# Design review: a minibinder against a putative acetyltransferase

The binder covered a surface of a putative acetyltransferase from Pseudomonadota made up of an exposed strand near the N-terminus, one face of a neighbouring helix and the C-terminal tail.

Target sequence: MQRIPSRPAIRRFEPSDLPAGLILQAISYPAFLHEDAEAFASRLRLSASYCFVAERDGAVIAYLLAHGWIRQSPPPVGSVLSDTAGEVLFVHDLAVSVAGRGLNIGRALVWHAVASAARDGLLQAELIAVEKAAGYWRALGFAEEPVSPELSLKIATYGPEARWMTRSISDLSPKHDKNLAN

Starting binder, 65 residues: MRESYTIVFPGVDKEEAIKLLKEILKNGSSDVDEKYVKKIKENNDYEVSLRKEGDDVYAFIVRKR

The predicted pose of the binder on its target:
């Protein structure tokens, strides 16, 4: 008998996943970047919510929070969000547990969110890469862009190492694979 | 947002992932949570896209409606 670990699956972040999400946030980010439960949960309730978990063997091993948003308008840390214009996909944060390391699950989560947003017609994704994460996001196709003085002030609230990064996603809309049609 | 999910197939190429997914949908699997298999089989209304990314294949599955 051969034991093969179950394949990871990515699905919508549900309200029942919130306790696991908050634990992963605490492990993954310094305290000044933590969203409290209400702020975190507000992202799940947005009409243009692109929040997902990765699970394996019944456990949440990673999450991604993203949502439709106004261009170049990153919300301050701690903000409780309400719906606004969905001009771009704003990728808020990504957290991968130790159990998810070595599985490239962060890349899979980002792909899932970007593919979902592109299918819905969004053309661009934006994010703030915190601390030393810019290389990670660059490997995922994001690039640093020049920022206005106004945007620079908003980015700085995410820490001294924060970098504004964007990616075109219009060419990432998934095409149906007819060989798998039911 | 439409209902969607992704199954990750580590360490295979796209042709292998297609064969695995078809077998899973036909016969079930011990290494994919049955709830995902069941949704695809019962609804018959999903689009499936496969993407090779590095050493892995992602099966992106989204409800048509």
């Amino acid at each position: 008998m051969q034991r093969i670990p179950s394949r990871p699956a990515i699905r919508r972040f549900e309200p029942s996943d919130l306790p696991a999400g908050l634990i992963l946030q605490a492990i993954s980010y310094p305290a000044f970047l933590h969203e409290d439960a209400e702020a975190f949960a507000s992202r799940l309730r947005l009409s243009a919510s692109y929040c997902f978990v990765a699970e394996r063997d019944g456990a949440v091993i990673a999450y991604l929070l993203a949502h439709g948003w106004i261009r170049q308008s990153p919300p301050p840390v701690g903000s409780v969000l309400s719906d606004t214009a969905g001009e771009v996909l704003f990728v808020h944060d990504l957290a991968v547990s130790v159990a998810g390391r070595g599985l490239n699950i962060g890349r899979a989560l980002v792909w899932h969110a970007v593919a979902s947003a592109a299918r819905d017609g969004l053309l661009q994704a934006e994010l703030i890469a915190v601390e030393k994460a810019a290389g990670y996001w660059r490997a995922l196709g994001f690039a640093e862009e020049p920022v206005s003085p106004e945007l620079s002030l908003k980015i700085a609230t995410y820490g001294p190492e924060a970098r504004w990064m964007t990616r075109s996603i219009s060419d990432l809309s998934p095409k149906h694979d007819k060989n798998l049609a039911n | 947002m439409r209902e969607s999910y992704t199954i990750v197939f580590p360490g295979v190429d796209k042709e292998e992932a297609i064969k695995l997914l078809k077998e899973i949908l036909k016969n079930g699997s011990s290494d994919v949570d049955e709830k995902y298999v069941k949704k695809i089989k019962e609804n018959n209304d999903y689009e499936v896209s496969l993407r090779k990314e590095g050493d892995d294949v992602y099966a992106f599955i989204v409800r048509k409606r």

All structures and outcomes here were computed predictions, not laboratory measurements. Each variant was made from, and compared with, the best design so far, called the baseline.

## 1. V62A

Val62, on the binder's third strand, rested against target Arg119. The thing to know about V62A is that it greatly weakened the predicted interaction. No reliable pose emerged, and the mutation was dropped. Alanine was probably too short to support the arginine's aliphatic stem.

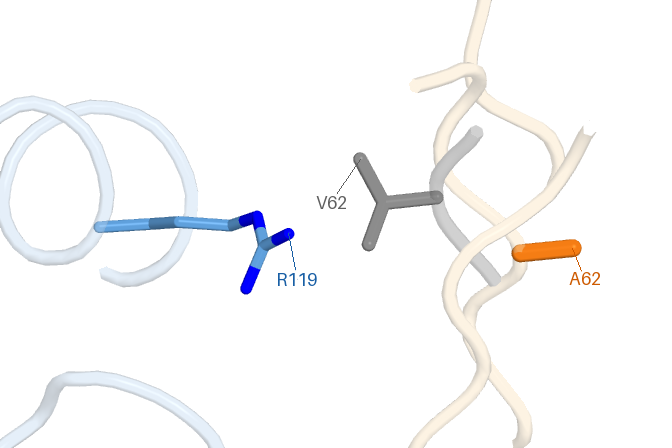
V62A overlaid on the baseline pose near target Arg119, with the old side chain gray, the new one orange and target residues blue. Only one of the repeated predictions is pictured each time, with dashes for its possible hydrogen bonds; only those that persist from model to model count as bonds in the text.

## 2. S4D and D33N

Binder Ser4, on the first strand, hydrogen-bonded to target His112, while loop residue Asp33 lay near the like-charged target Glu55. In the double mutant, predicted binding was sharply diminished. The binder could not be placed with confidence, and neither mutation could be blamed individually. Both were set aside.

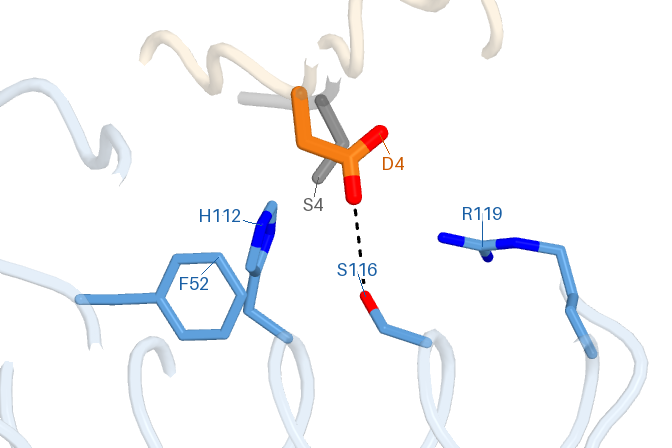
S4D with target Phe52, His112, Ser116 and Arg119.

## 3. V8I

Val8, on the binder's first strand, touched target Pro8 and shared a backbone hydrogen bond with it. Here is what V8I did: it left predicted affinity about unchanged. Ile8 met target Ala108 in place of Pro8, apparently an even trade, and the baseline kept valine.

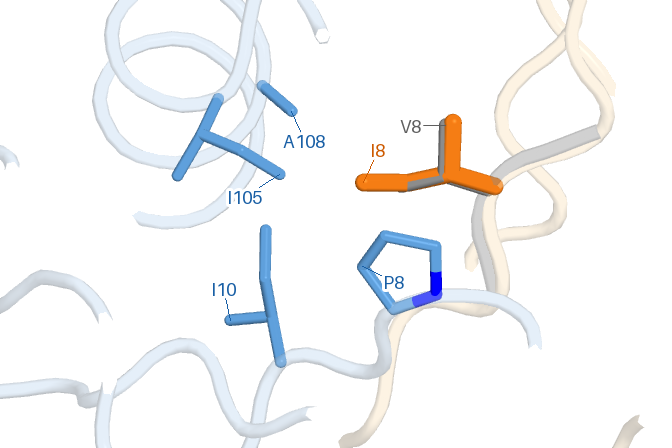
V8I with target Pro8, Ile10, Ile105 and Ala108.

## 4. V32A

Binder loop residue Val32 leaned on target Arg7. When the binder underwent V32A, its complex was predicted to form far less readily. There was no trustworthy pose, and valine stayed. Its branched side chain may have helped hold Arg7 where binder Ile7, Phe9 and Asp31 also engaged it.

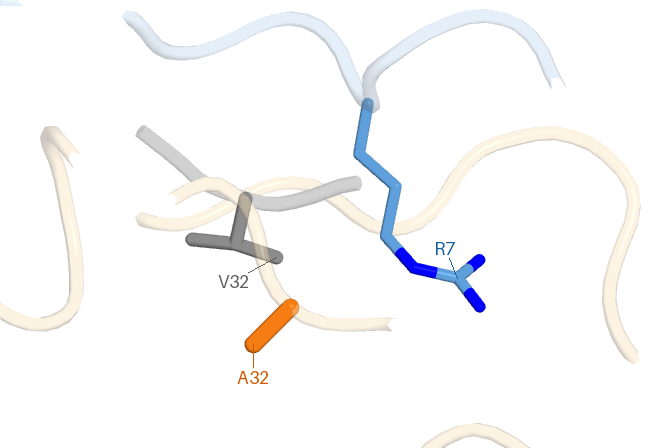
V32A overlaid on the baseline pose beside target Arg7.

## 5. L21Y

Leu21, in the binder's first helix, contacted Leu180 of the target's tail. The L21Y variant was predicted to be a much weaker binder than the baseline and was discarded. Its placement was uncertain, but a bulky ring with a polar tip plausibly fitted this aliphatic contact poorly.

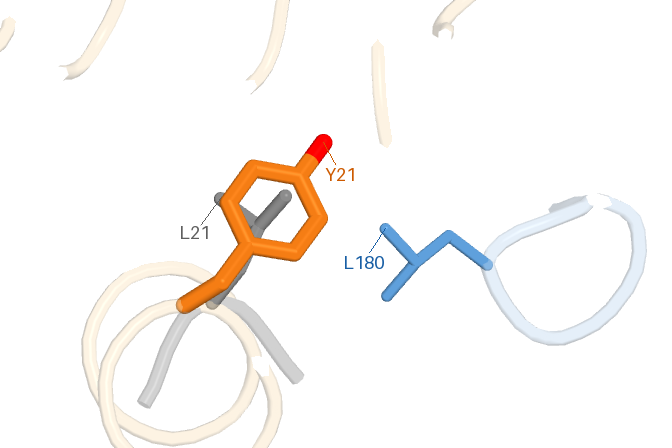
L21Y overlaid on the baseline pose beside target Leu180.

## 6. V48T

Val48, on the binder's second strand, hydrogen-bonded through its backbone to target His176 and Asp177 and touched Leu180. With V48T, the modelled complex seemed about as tightly bound. All these contacts survived, probably because threonine resembles valine in shape and the hydrogen bonds used the main chain. The baseline did not change.

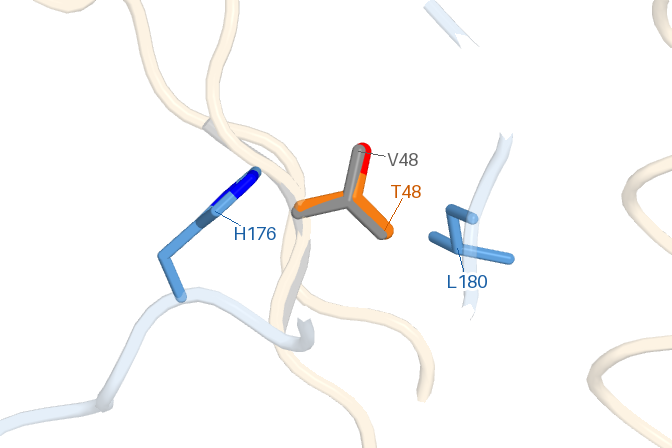
V48T with target His176 and Leu180.

## 7. V8I and D33N

This variant altered binder Val8, paired with target Pro8, and binder Asp33, near target Glu55. The thing to know about this pair is that it severely weakened the computed interaction. It yielded no dependable pose and was dropped. Since V8I alone had been neutral, the loss pointed to D33N in this background, or to the combination.

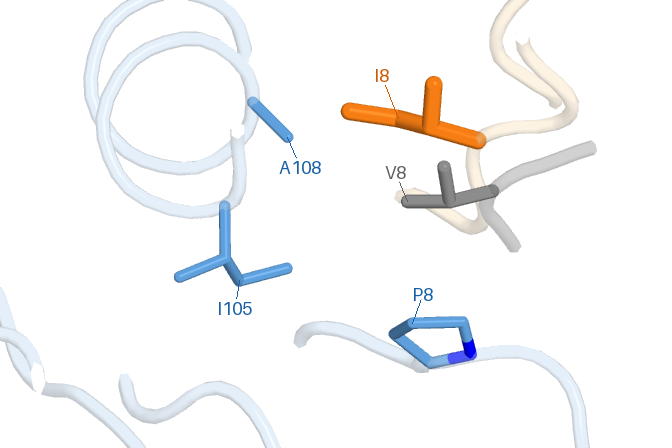
V8I overlaid on the baseline pose with target Pro8, Ile105 and Ala108.

## 8. R2F

Arg2, in the binder's opening loop, sat near another positive charge, target Arg119. In the R2F mutant, predicted binding was greatly diminished. No convincing pose remained, and arginine was retained. Removing a repulsion might have been expected to help, so the contacts did not explain this result.

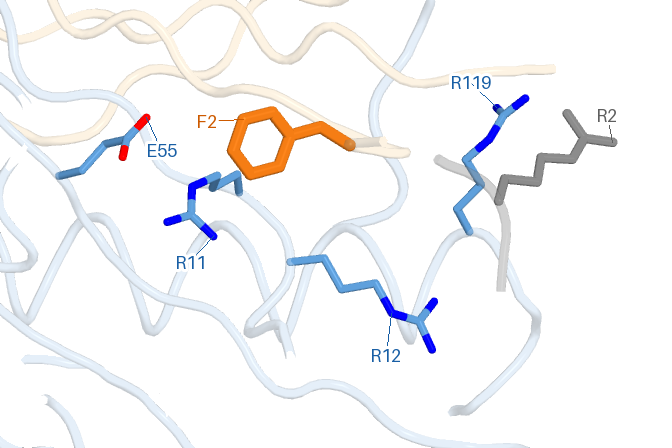
R2F overlaid on the baseline pose with target Arg11, Arg12, Glu55 and Arg119.

## 9. Y36I

Tyr36, in the binder's second helix, lay against target Ala9 and Arg11 and hydrogen-bonded to Glu55. Here is what Y36I did: it raised predicted affinity, and the variant became the baseline.

Ile36 nestled against target Arg11 and Glu55. Binder Lys35 no longer sat near the like-charged Arg11, and binder Glu47 gained a hydrogen bond to target His176, although binder Leu50 lost touch with target Leu180. The smaller side chain may have let the helix settle more comfortably, outweighing the loss of tyrosine's hydrogen bond.

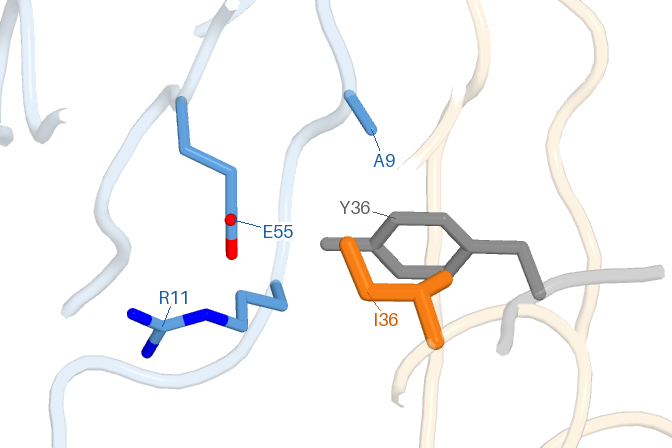
Y36I with target Ala9, Arg11 and Glu55.

## 10. S4D

Binder Ser4, the hydrogen-bond partner of target His112, was now mutated alone on the Y36I baseline. When the binder underwent S4D, its complex was expected to form far less readily. No pose was reliable, and serine stayed. A carboxylate is costly to remove from water and probably suited this site less than a small, neutral hydroxyl did. It may also have contributed to the loss in variant 2.

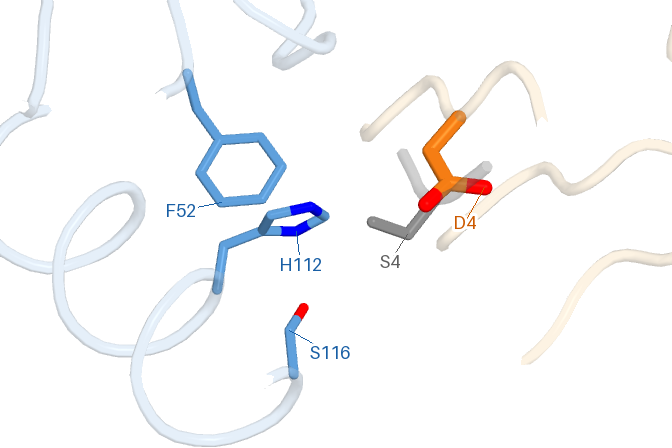
S4D with target Phe52, His112 and Ser116.

## 11. D33N and E53D

Binder Asp33 still faced target Glu55, while Glu53, on the binder's second strand, lay along target Arg107 and formed a salt bridge with it. The double variant was predicted to be a stronger binder than the baseline, and both mutations were carried forward.

Asn33 touched Glu55 and hydrogen-bonded to it, and Asp53 kept the salt bridge without the packing. Binder Arg2 gained a salt bridge to target Asp120, while binder Glu47 lost its hydrogen bond to target His176. Replacing a repelling acid with an amide donor was a plausible benefit, but D33N had also appeared in two much poorer variants. Any benefit from it may have depended on Ile36 or Asp53, and neither new mutation was tested alone.

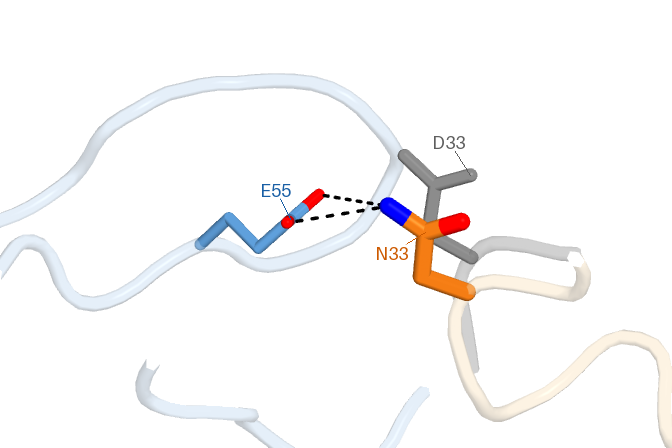
D33N with target Glu55.

## 12. D56N

Asp56, on the binder's third strand, only grazed target Leu103 and Asn104. With D56N, the modelled complex seemed about as tightly bound as before. Asn56 remained just as peripheral, suggesting that charge mattered little here, and binder Phe60 lost a contact with target Trp111. The mutation was not kept.

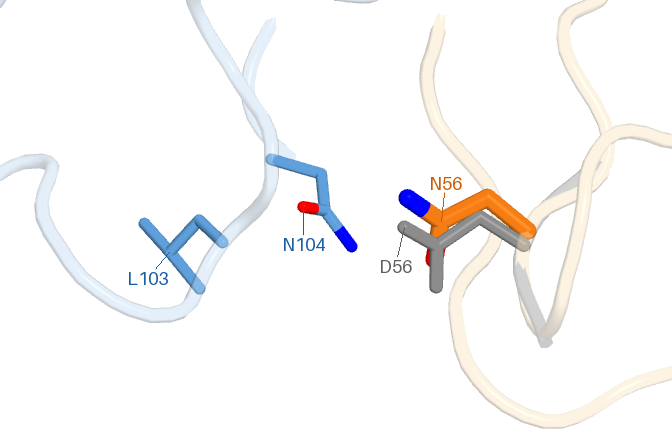
D56N with target Leu103 and Asn104.

## 13. Y5A

Tyr5, on the binder's first strand, lay against target Arg11. The thing to know about Y5A is that it weakened the predicted interaction by a wide margin, so tyrosine stayed. Ala5 scarcely reached target Ile10 and His112. Binder Lys39 gained a salt bridge to target Glu14, but binder Arg2 lost its own to target Asp120. The ring had probably given Arg11 a broad surface that a methyl group could not replace.

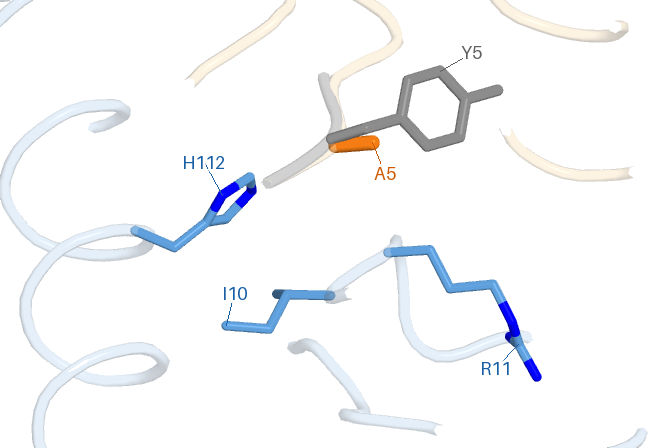
Y5A with target Ile10, Arg11 and His112.

## 14. I18A

Ile18, in the binder's first helix, had touched target Leu180 at the start but contacted Lys178 in the current baseline. In the I18A mutant, predicted binding was enhanced, making it the new baseline.

Ala18 sat against Leu180. Binder Asn44 and the backbone of Tyr46 gained hydrogen bonds to target Asn182, and binder Glu3 formed a salt bridge with target Arg12. In exchange, binder Arg2 lost its packing with target Arg119 and its bridge to Asp120, and binder Asn33 kept only its hydrogen bond to target Glu55. Less bulk may have allowed the target's tail to pair further along the binder's second strand.

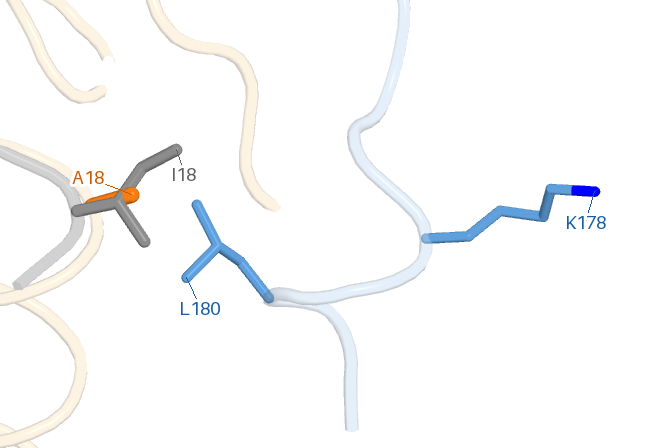
I18A with target Lys178 and Leu180.

## 15. E47Q

In this baseline, Glu47 on the binder's second strand formed a salt bridge with target Arg119 and both touched and hydrogen-bonded to His176. Here is what E47Q did: it kept predicted affinity roughly level. Gln47 retained only the packing against His176, while binder Ile36 regained contact with target Arg11. The lost polar contacts therefore seemed dispensable or compensated, and the baseline stood.

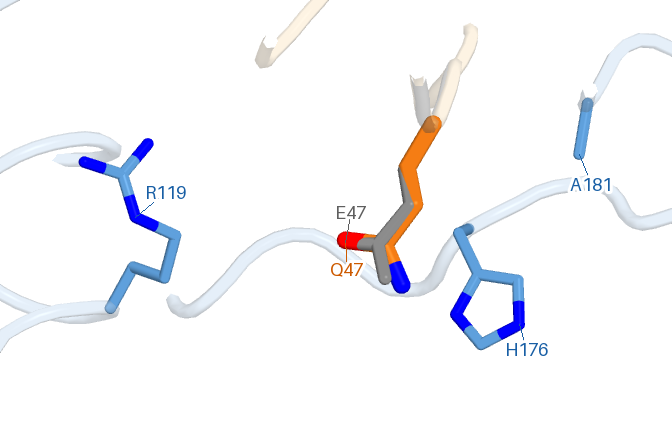
E47Q with target Arg119, His176 and Ala181.

## The final design and the target's preferences

The best design was variant 14, carrying I18A, D33N, Y36I and E53D. It was predicted to bind far better than the starting design, and its interface was modelled with confidence.

Final sequence: MRESYTIVFPGVDKEEAAKLLKEILKNGSSDVNEKIVKKIKENNDYEVSLRKDGDDVYAFIVRKR

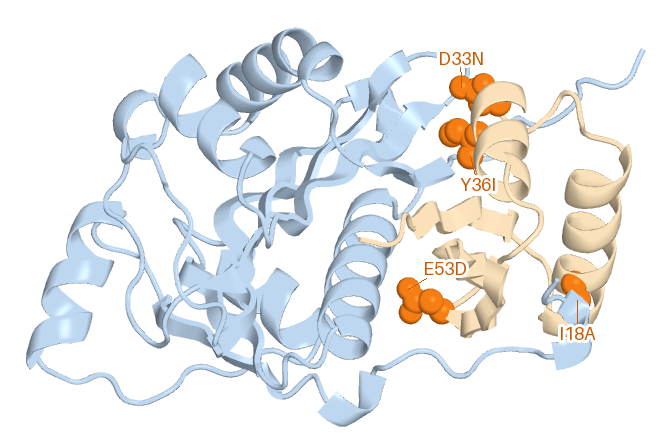
The whole final complex, with the target pale blue, the binder pale orange and side chains that differ from the start as orange spheres.

The predictions favored backbone pairing along two edges: binder Thr6 and Val8 with target Ile10 and Pro8, and binder Tyr46 and Val48 with target Asn182 and Asp177. Between them, binder Arg51, Tyr58 and Phe60 covered the target helix around Trp111 and His112, though none of the three was varied.

They also favored substantial side chains against the target's arginines: an aromatic ring at binder position 5 for Arg11, and valines at 32 and 62 for Arg7 and Arg119. Elsewhere on the binder, the preferred residues were a small hydroxyl at 4, alanine at 18, a branched aliphatic at 36 and, as a pair alongside Ile36, an amide at 33 with a short acid at 53. Positions 8, 47, 48 and 56 each tolerated a conservative mutation.

The binder changes to avoid, on these predictions, were alanine at 5, 32 or 62, aspartate at 4, tyrosine at 21 and phenylalanine at 2.